# Side-chain replacements in a minibinder against an acyl carrier protein

The target, an acyl carrier protein from Micromonosporaceae: MPQETSAARLRALAAEVFEVQPEEVTDRASFYEDLGVDSLQKVELVVRIERQLGVKLTDDEAAGMRDIGDAFAVLRSRGLSVGP

The starting design, a 74-residue minibinder: SRVIIKVYDENGNELEVVYAADEEPDPEEDYIEYYLLYMLKGEEKFIRVYVYDDGTYEVISPQGNVKIEVIIEN

Modelled complex:
């Protein structure tokens, strides 16, 4: 079943979990190094993505997600339509 | 019940782990899924554990050279 989402929705989700502004969640802003995200917040983001999109990320996909751009790439590799 | 999850490397050293439970479990299942994140040899690892109502557990996504211990306290 095809699934759709948008970059704006994913940035807003990440901003909510990380307690930052959506404008700070740029494609290359590292969760840990640039945004000050801690490990628990990263786990929460993974859980939220899986819940909202109905997907199960592989261990490598979840672990390798270092910025929101990685999240877009992973979702697109799964066939999800990630719009602007 | 309180769930404590510990991860050990192949040498028996305890690794720092963070974990969170699935907040909306499937009501038809008798387990809760936990998501674990830890660092092993400079690589971030993410795995899943099912914790059942009877106090048993199942590691769903084992990652090679670690031992996972789940302690369930009431």
């Amino acid at each position: 079943m095809p699934q759709e989402t948008s970059a704006a929705r994913l940035r807003a989700l990440a901003a909510e979990v990380f307690e930052v502004q959506p404008e700070e969640v740029t494609d290359r802003a590292s969760f840990y190094e640039d945004l000050g995200v801690d490990s628990l917040q990263k786990v929460e983001l993974v859980v939220r993505i899986e819940r909202q999109l109905g997907v199960k990320l592989t261990d490598d996909e979840a672990a390798g997600m270092r910025d929101i751009g990685d999240a877009f790439a992973v979702l697109r590799s799964r066939g999800l339509s990630v719009g602007p | 019940s309180r769930v404590i999850i510990k991860v050990y490397d192949e040498n028996g050293n305890e690794l720092e782990v963070v974990y969170a439970a699935d907040e909306e479990p499937d009501p038809e299942e008798d387990y809760i899924e936990y998501y674990l994140l830890y660092m092993l040899k400079g690589e971030e690892k993410f795995i899943r554990v099912y914790v059942y109502d009877d106090g048993t557990y199942e590691v769903i996504s084992p990652q090679g050279n670690v031992k996972i211990e789940v302690i369930i306290e009431n």

## The site

The binder's strands and loops lie against a mostly helical surface. Here the target offers nonpolar V43, V46, V47, A62 and A63, together with Y32, S39 and the charged K42, E50, R51, K56 and D59. All structures and binding effects below are computed from models, not measured. Each candidate is made from the running best, initially the starting design, and compared with it.

## Candidate 1: F46I

Binder F46, on strand 4, rests against target V46, A62 and A63. With isoleucine in its place, the design ranks worse. The model cannot place this candidate reliably, but a smaller, branched side chain probably covers the nonpolar patch less well than a ring.

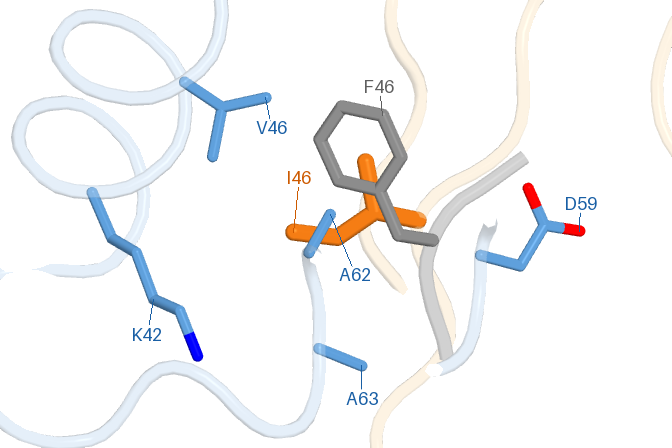
F46I near target V46, A62 and A63, with the old side chain gray, the new one orange and target residues blue. Only one of the repeated predictions is pictured each time, with dashes for its possible hydrogen bonds; a bond that most other predictions lack is treated as absent in the text.

## Candidate 2: F46R/I47V

Arginine replaces the same ring, while valine replaces the neighboring binder I47, which only grazes target D59. The calculation disfavors the pair and yields no dependable geometry. A charge may suit the nonpolar patch poorly, though the two effects cannot be separated.

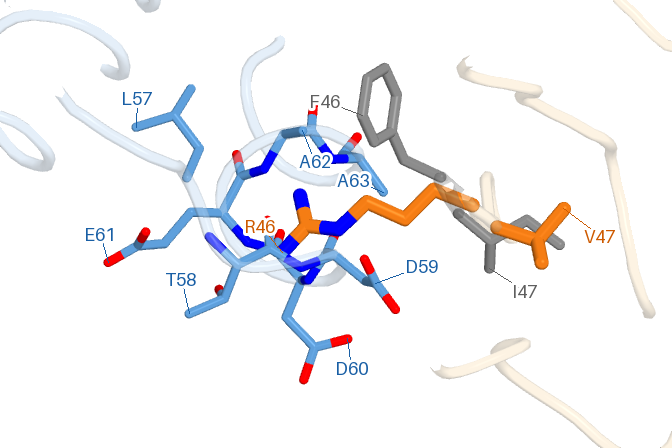
F46R/I47V laid onto the earlier design's pose, near target D59, A62 and A63.

## Candidate 3: V17T/A20K

Binder V17, in a loop, has no lasting target contact, and A20, on strand 2, brushes target V43 and E44. Replacing them with threonine and lysine is predicted to be neutral, so neither is kept. The lysine does settle against target L40, V43 and E44, a reminder that added contact need not improve a design.

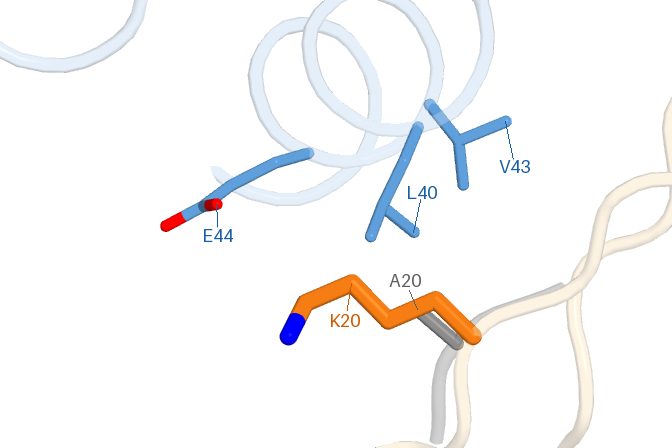
A20K beside target L40, V43 and E44.

## Candidate 4: Y35E/K45W

On strand 3, binder Y35 leans on target V47, whereas K45 on strand 4 makes no persistent contact. With glutamate and tryptophan at these positions, the design is predicted to bind far worse. Its placement is uncertain. Trading a ring for a negative charge near target V47 and E50 is a plausible cause, but the tryptophan may contribute.

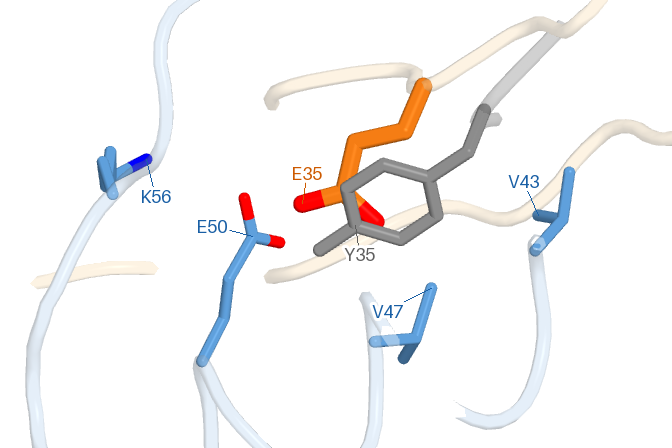
Y35E with target V43, V47, E50 and K56.

## Candidate 5: I47K

Lysine replaces binder I47, the strand 4 residue at the margin of target D59. The modelled interaction gets much stronger, and this becomes the running best.

The lysine itself has no steady partner on the target. Elsewhere, binder V18 gains contact with target L40, and binder L37 with target K42. The binder may seat itself a little differently, but the contacts do not readily explain so large a gain.

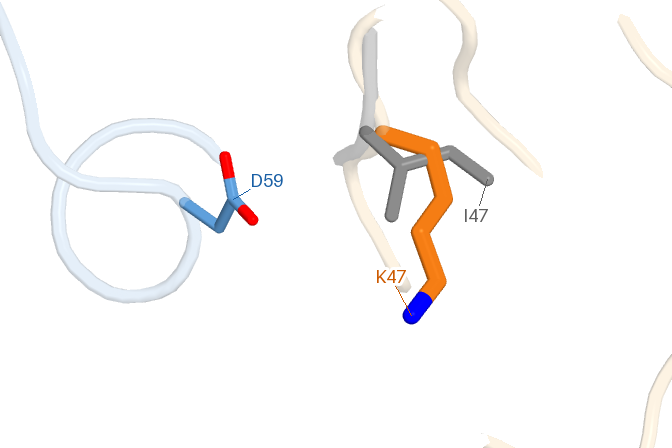
I47K and target D59.

## Candidate 6: E44Y

Binder E44, on strand 4, lies against target Y32, hydrogen-bonds to it and forms a salt bridge with target K42. Tyrosine here ranks far worse. No trustworthy pose emerges, but a neutral ring cannot keep the salt bridge, which probably accounts for part of the loss.

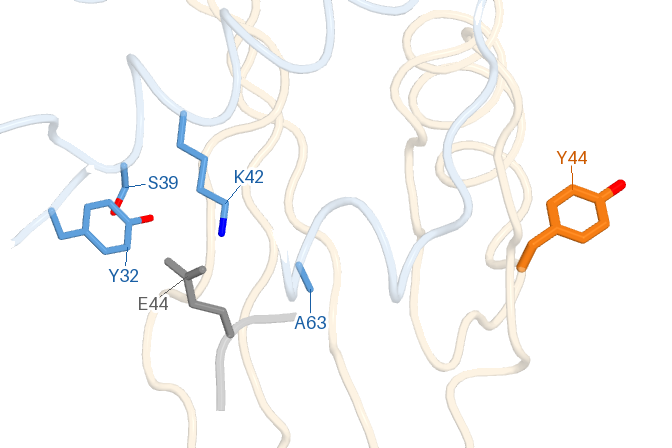
E44Y superimposed on the earlier design's pose, with target Y32 and K42.

## Candidate 7: D22R/L37S

Binder loop residue D22 pairs with target R51, and L37 on strand 3 sits against target S39, K42 and V43. Changing them to arginine and serine is predicted to be strongly deleterious. The arginine still touches target R51, without the salt bridge, and the serine only skims target V43. Lost charge pairing and lost packing could both matter.

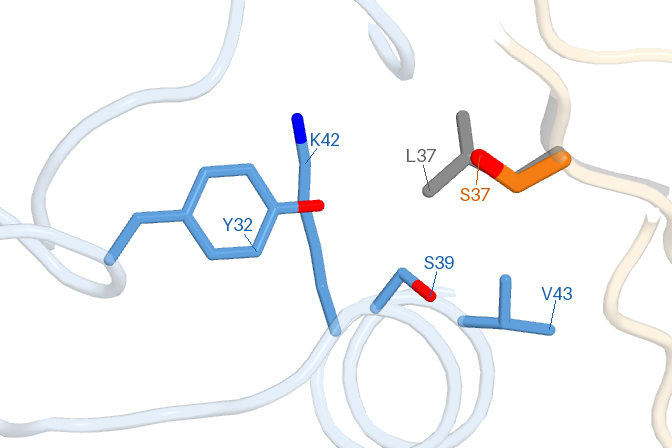
L37S with target Y32, S39, K42 and V43.

## Candidate 8: L37Y/E44D

Tyrosine enlarges binder L37 where it meets target S39, K42 and V43, and aspartate shortens binder E44, the partner of target Y32 and K42. The calculation strongly disfavors the combination and leaves its geometry unresolved. The ring may crowd the helix, or the shorter acid may fall short of its partners.

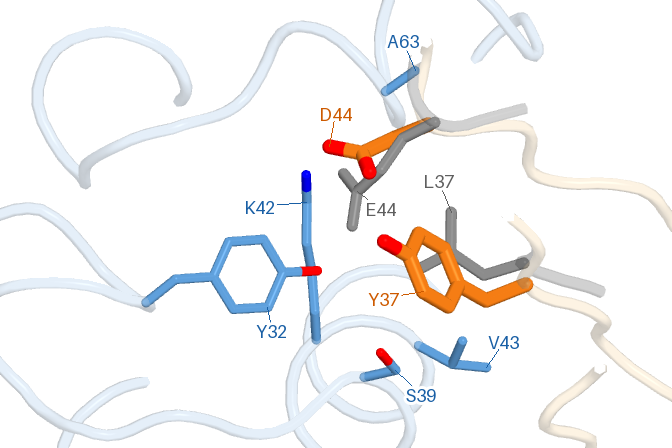
L37Y/E44D near target Y32, S39, K42 and V43.

## Candidate 9: E44K/F46L

Lysine reverses the charge of binder E44 beside target Y32 and K42. Leucine replaces binder F46, which in the running best covers target V46, D59, A62 and A63. This candidate ranks far worse, with no reliable pose. Repulsion from target K42 and reduced nonpolar coverage would both fit the earlier single replacements.

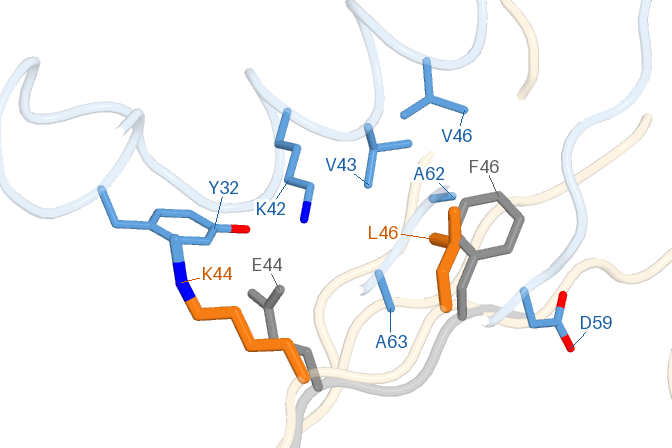
E44K/F46L with target Y32, K42, V46, A62 and A63.

## Candidate 10: L37A

Binder L37 is now trimmed to alanine on its own, at its contact with target S39, K42 and V43. The modelled interaction gets weaker. Alanine scarcely reaches target V43, and although binder F46 picks up contact with that residue, this apparently does not make up for the leucine's bulk.

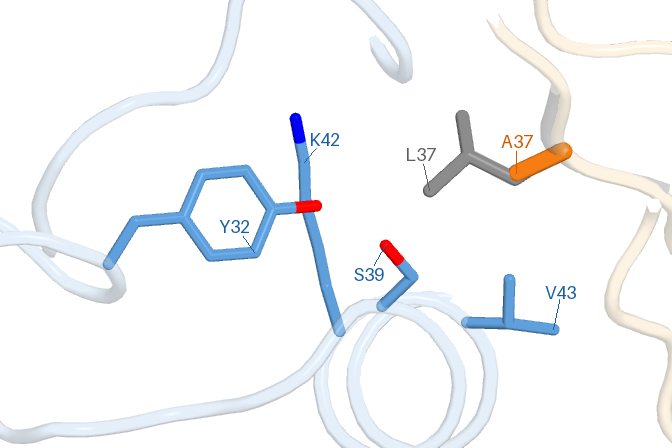
L37A beside target S39, K42 and V43.

## Candidate 11: R48D

Binder R48, on strand 4, forms a salt bridge with target E50 and a hydrogen bond to the backbone of target L57, while lying near the like charge of target K56. With aspartate, the design is predicted to bind far worse. Its contacts are uncertain, but a short acid can replace neither bond and may repel target E50, probably outweighing any attraction to target K56.

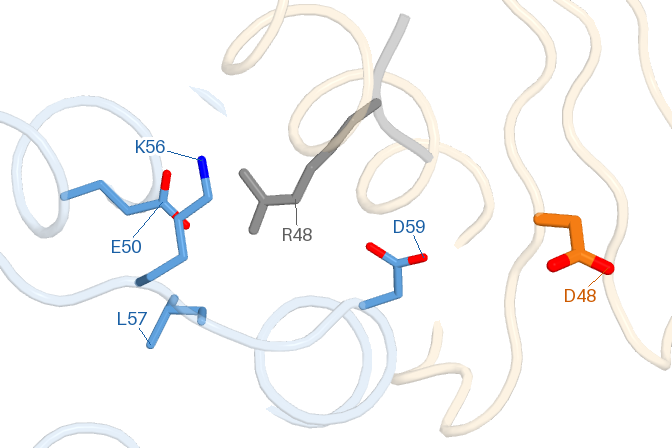
R48D laid onto the earlier design's pose, with target E50, K56, L57 and D59.

## Candidate 12: Y35D/F46N

Two binder rings give way to small polar side chains: Y35, against target V43 and V47, and F46, against target V46, D59, A62 and A63. The modelled interaction gets much weaker, and the binder has no well-defined position. Loss of nonpolar contact is a likely reason, though neither replacement can be singled out.

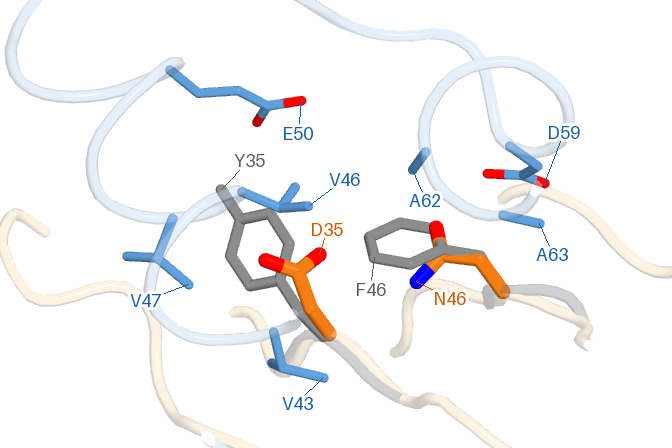
Y35D/F46N overlaid on the earlier design's pose, near target V43, V46, V47 and E50.

## Candidate 13: D22E/F46W

Glutamate lengthens binder D22, the salt-bridge partner of target R51. Tryptophan enlarges binder F46 over target V46, D59, A62 and A63. The pair is favored by the calculation and joins I47K in the running best.

Tryptophan keeps the old ring's contacts and extends to target K42 and V43, while binder E22 gives up the salt bridge and just brushes target V47. Binder E23 now pairs with target R48 and lies along target R51, and binder E44 reaches target A63. Binder L37 loses touch with target S39 and K42. Broader aromatic coverage is an appealing explanation, but the altered loop contacts may share the credit.

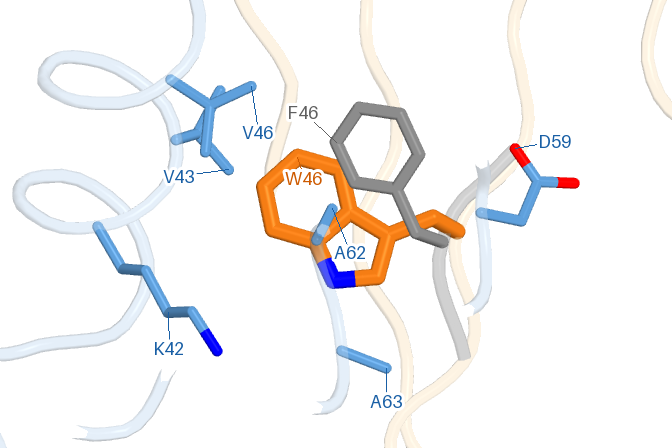
F46W with target K42, V43, V46, D59, A62 and A63.

## Candidate 14: E23F

Phenylalanine replaces binder loop residue E23, which has a salt bridge to target R48 and rests on target R51. The result ranks far worse and cannot be placed with confidence. These arginines presumably suit an acid better than an uncharged ring.

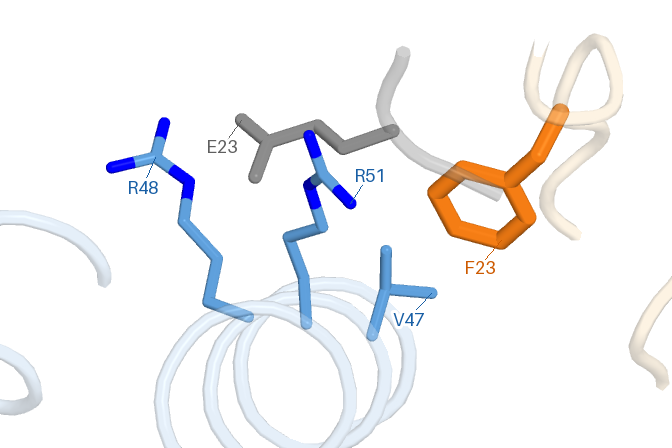
E23F laid onto the earlier design's pose, with target V47, R48 and R51.

## Candidate 15: E24M

Next along the binder loop, E24 lies against target R51 and forms a salt bridge with it. Methionine here is predicted to be deleterious. It has a backbone hydrogen bond to target R51 but no charge pairing, and binder E23 no longer rests on that arginine. This again suggests that the loop benefits from negative charge.

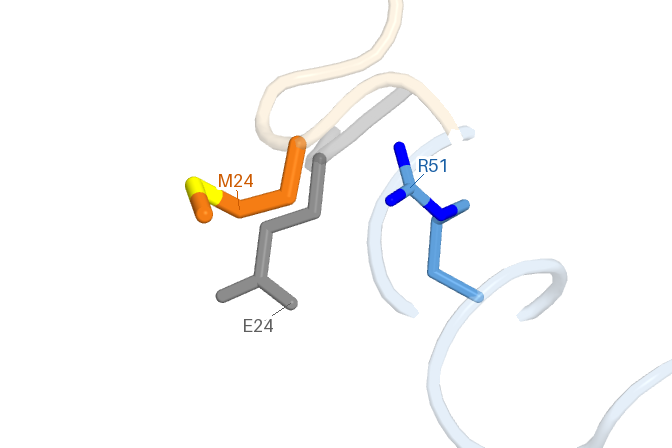
E24M beside target R51.

## Candidate 16: Y35R

In the running best, binder Y35 contacts target V46, V47 and E50 and hydrogen-bonds to that glutamate. With arginine instead, the design is predicted to bind better, and the replacement is kept.

Arginine stays against target V47, forms salt bridges with target E50 and D59, and hydrogen-bonds to the backbone of target L57. Its long stem probably preserves some packing while its tip complements the acids, which would also fit the poor ranking of both candidates with an acid here. Elsewhere, binder E23 trades its salt bridge with target R48 for a hydrogen bond to target Q52. Binder L37 regains target S39, binder R48 settles against target K56, and binder E44 leaves target A63.

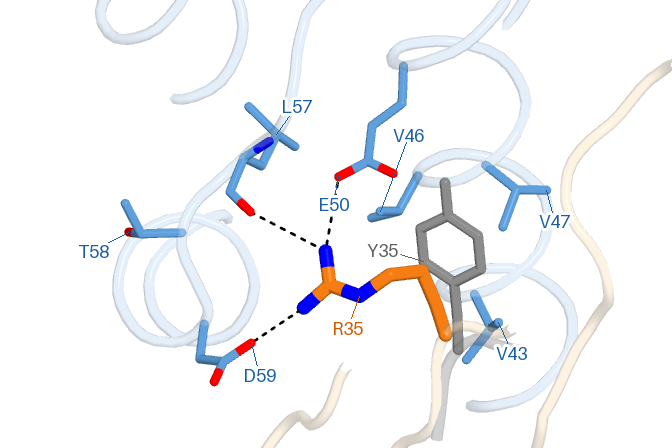
Y35R with target V47, E50, L57 and D59.

## The resulting design

The overall best carries D22E/Y35R/F46W/I47K: SRVIIKVYDENGNELEVVYAAEEEPDPEEDYIEYRLLYMLKGEEKWKRVYVYDDGTYEVISPQGNVKIEVIIEN

It ranks far better than the starting design, and its interface is predicted with confidence.

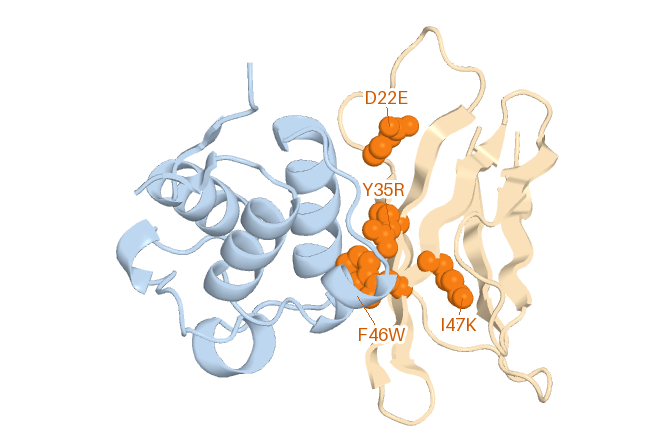
The whole final complex, with the target pale blue, the binder pale orange and the side chains of D22E/Y35R/F46W/I47K as orange spheres.

## What this target wants from a binder

The predictions favor a large aromatic side chain at binder position 46, over target V43, V46, A62 and A63. The best design uses tryptophan, although it was tried only together with D22E. Nearby, binder position 37 favors leucine against target S39 and V43.

Around this nonpolar center, the predictions favor complementary charges with enough reach. Binder E44 serves target Y32 and K42, binder R35 and R48 converge on target E50 and the L57 backbone, and binder E23 and E24 face target R51. Lysine at binder position 47 is strongly favored too, though it has no steady target contact.

The calculations argue against shrinking binder positions 37 or 46, placing an acid at 35 or 48, and removing the negative charge at 23, 24 or 44. For acids at position 35, that evidence comes only from paired replacements.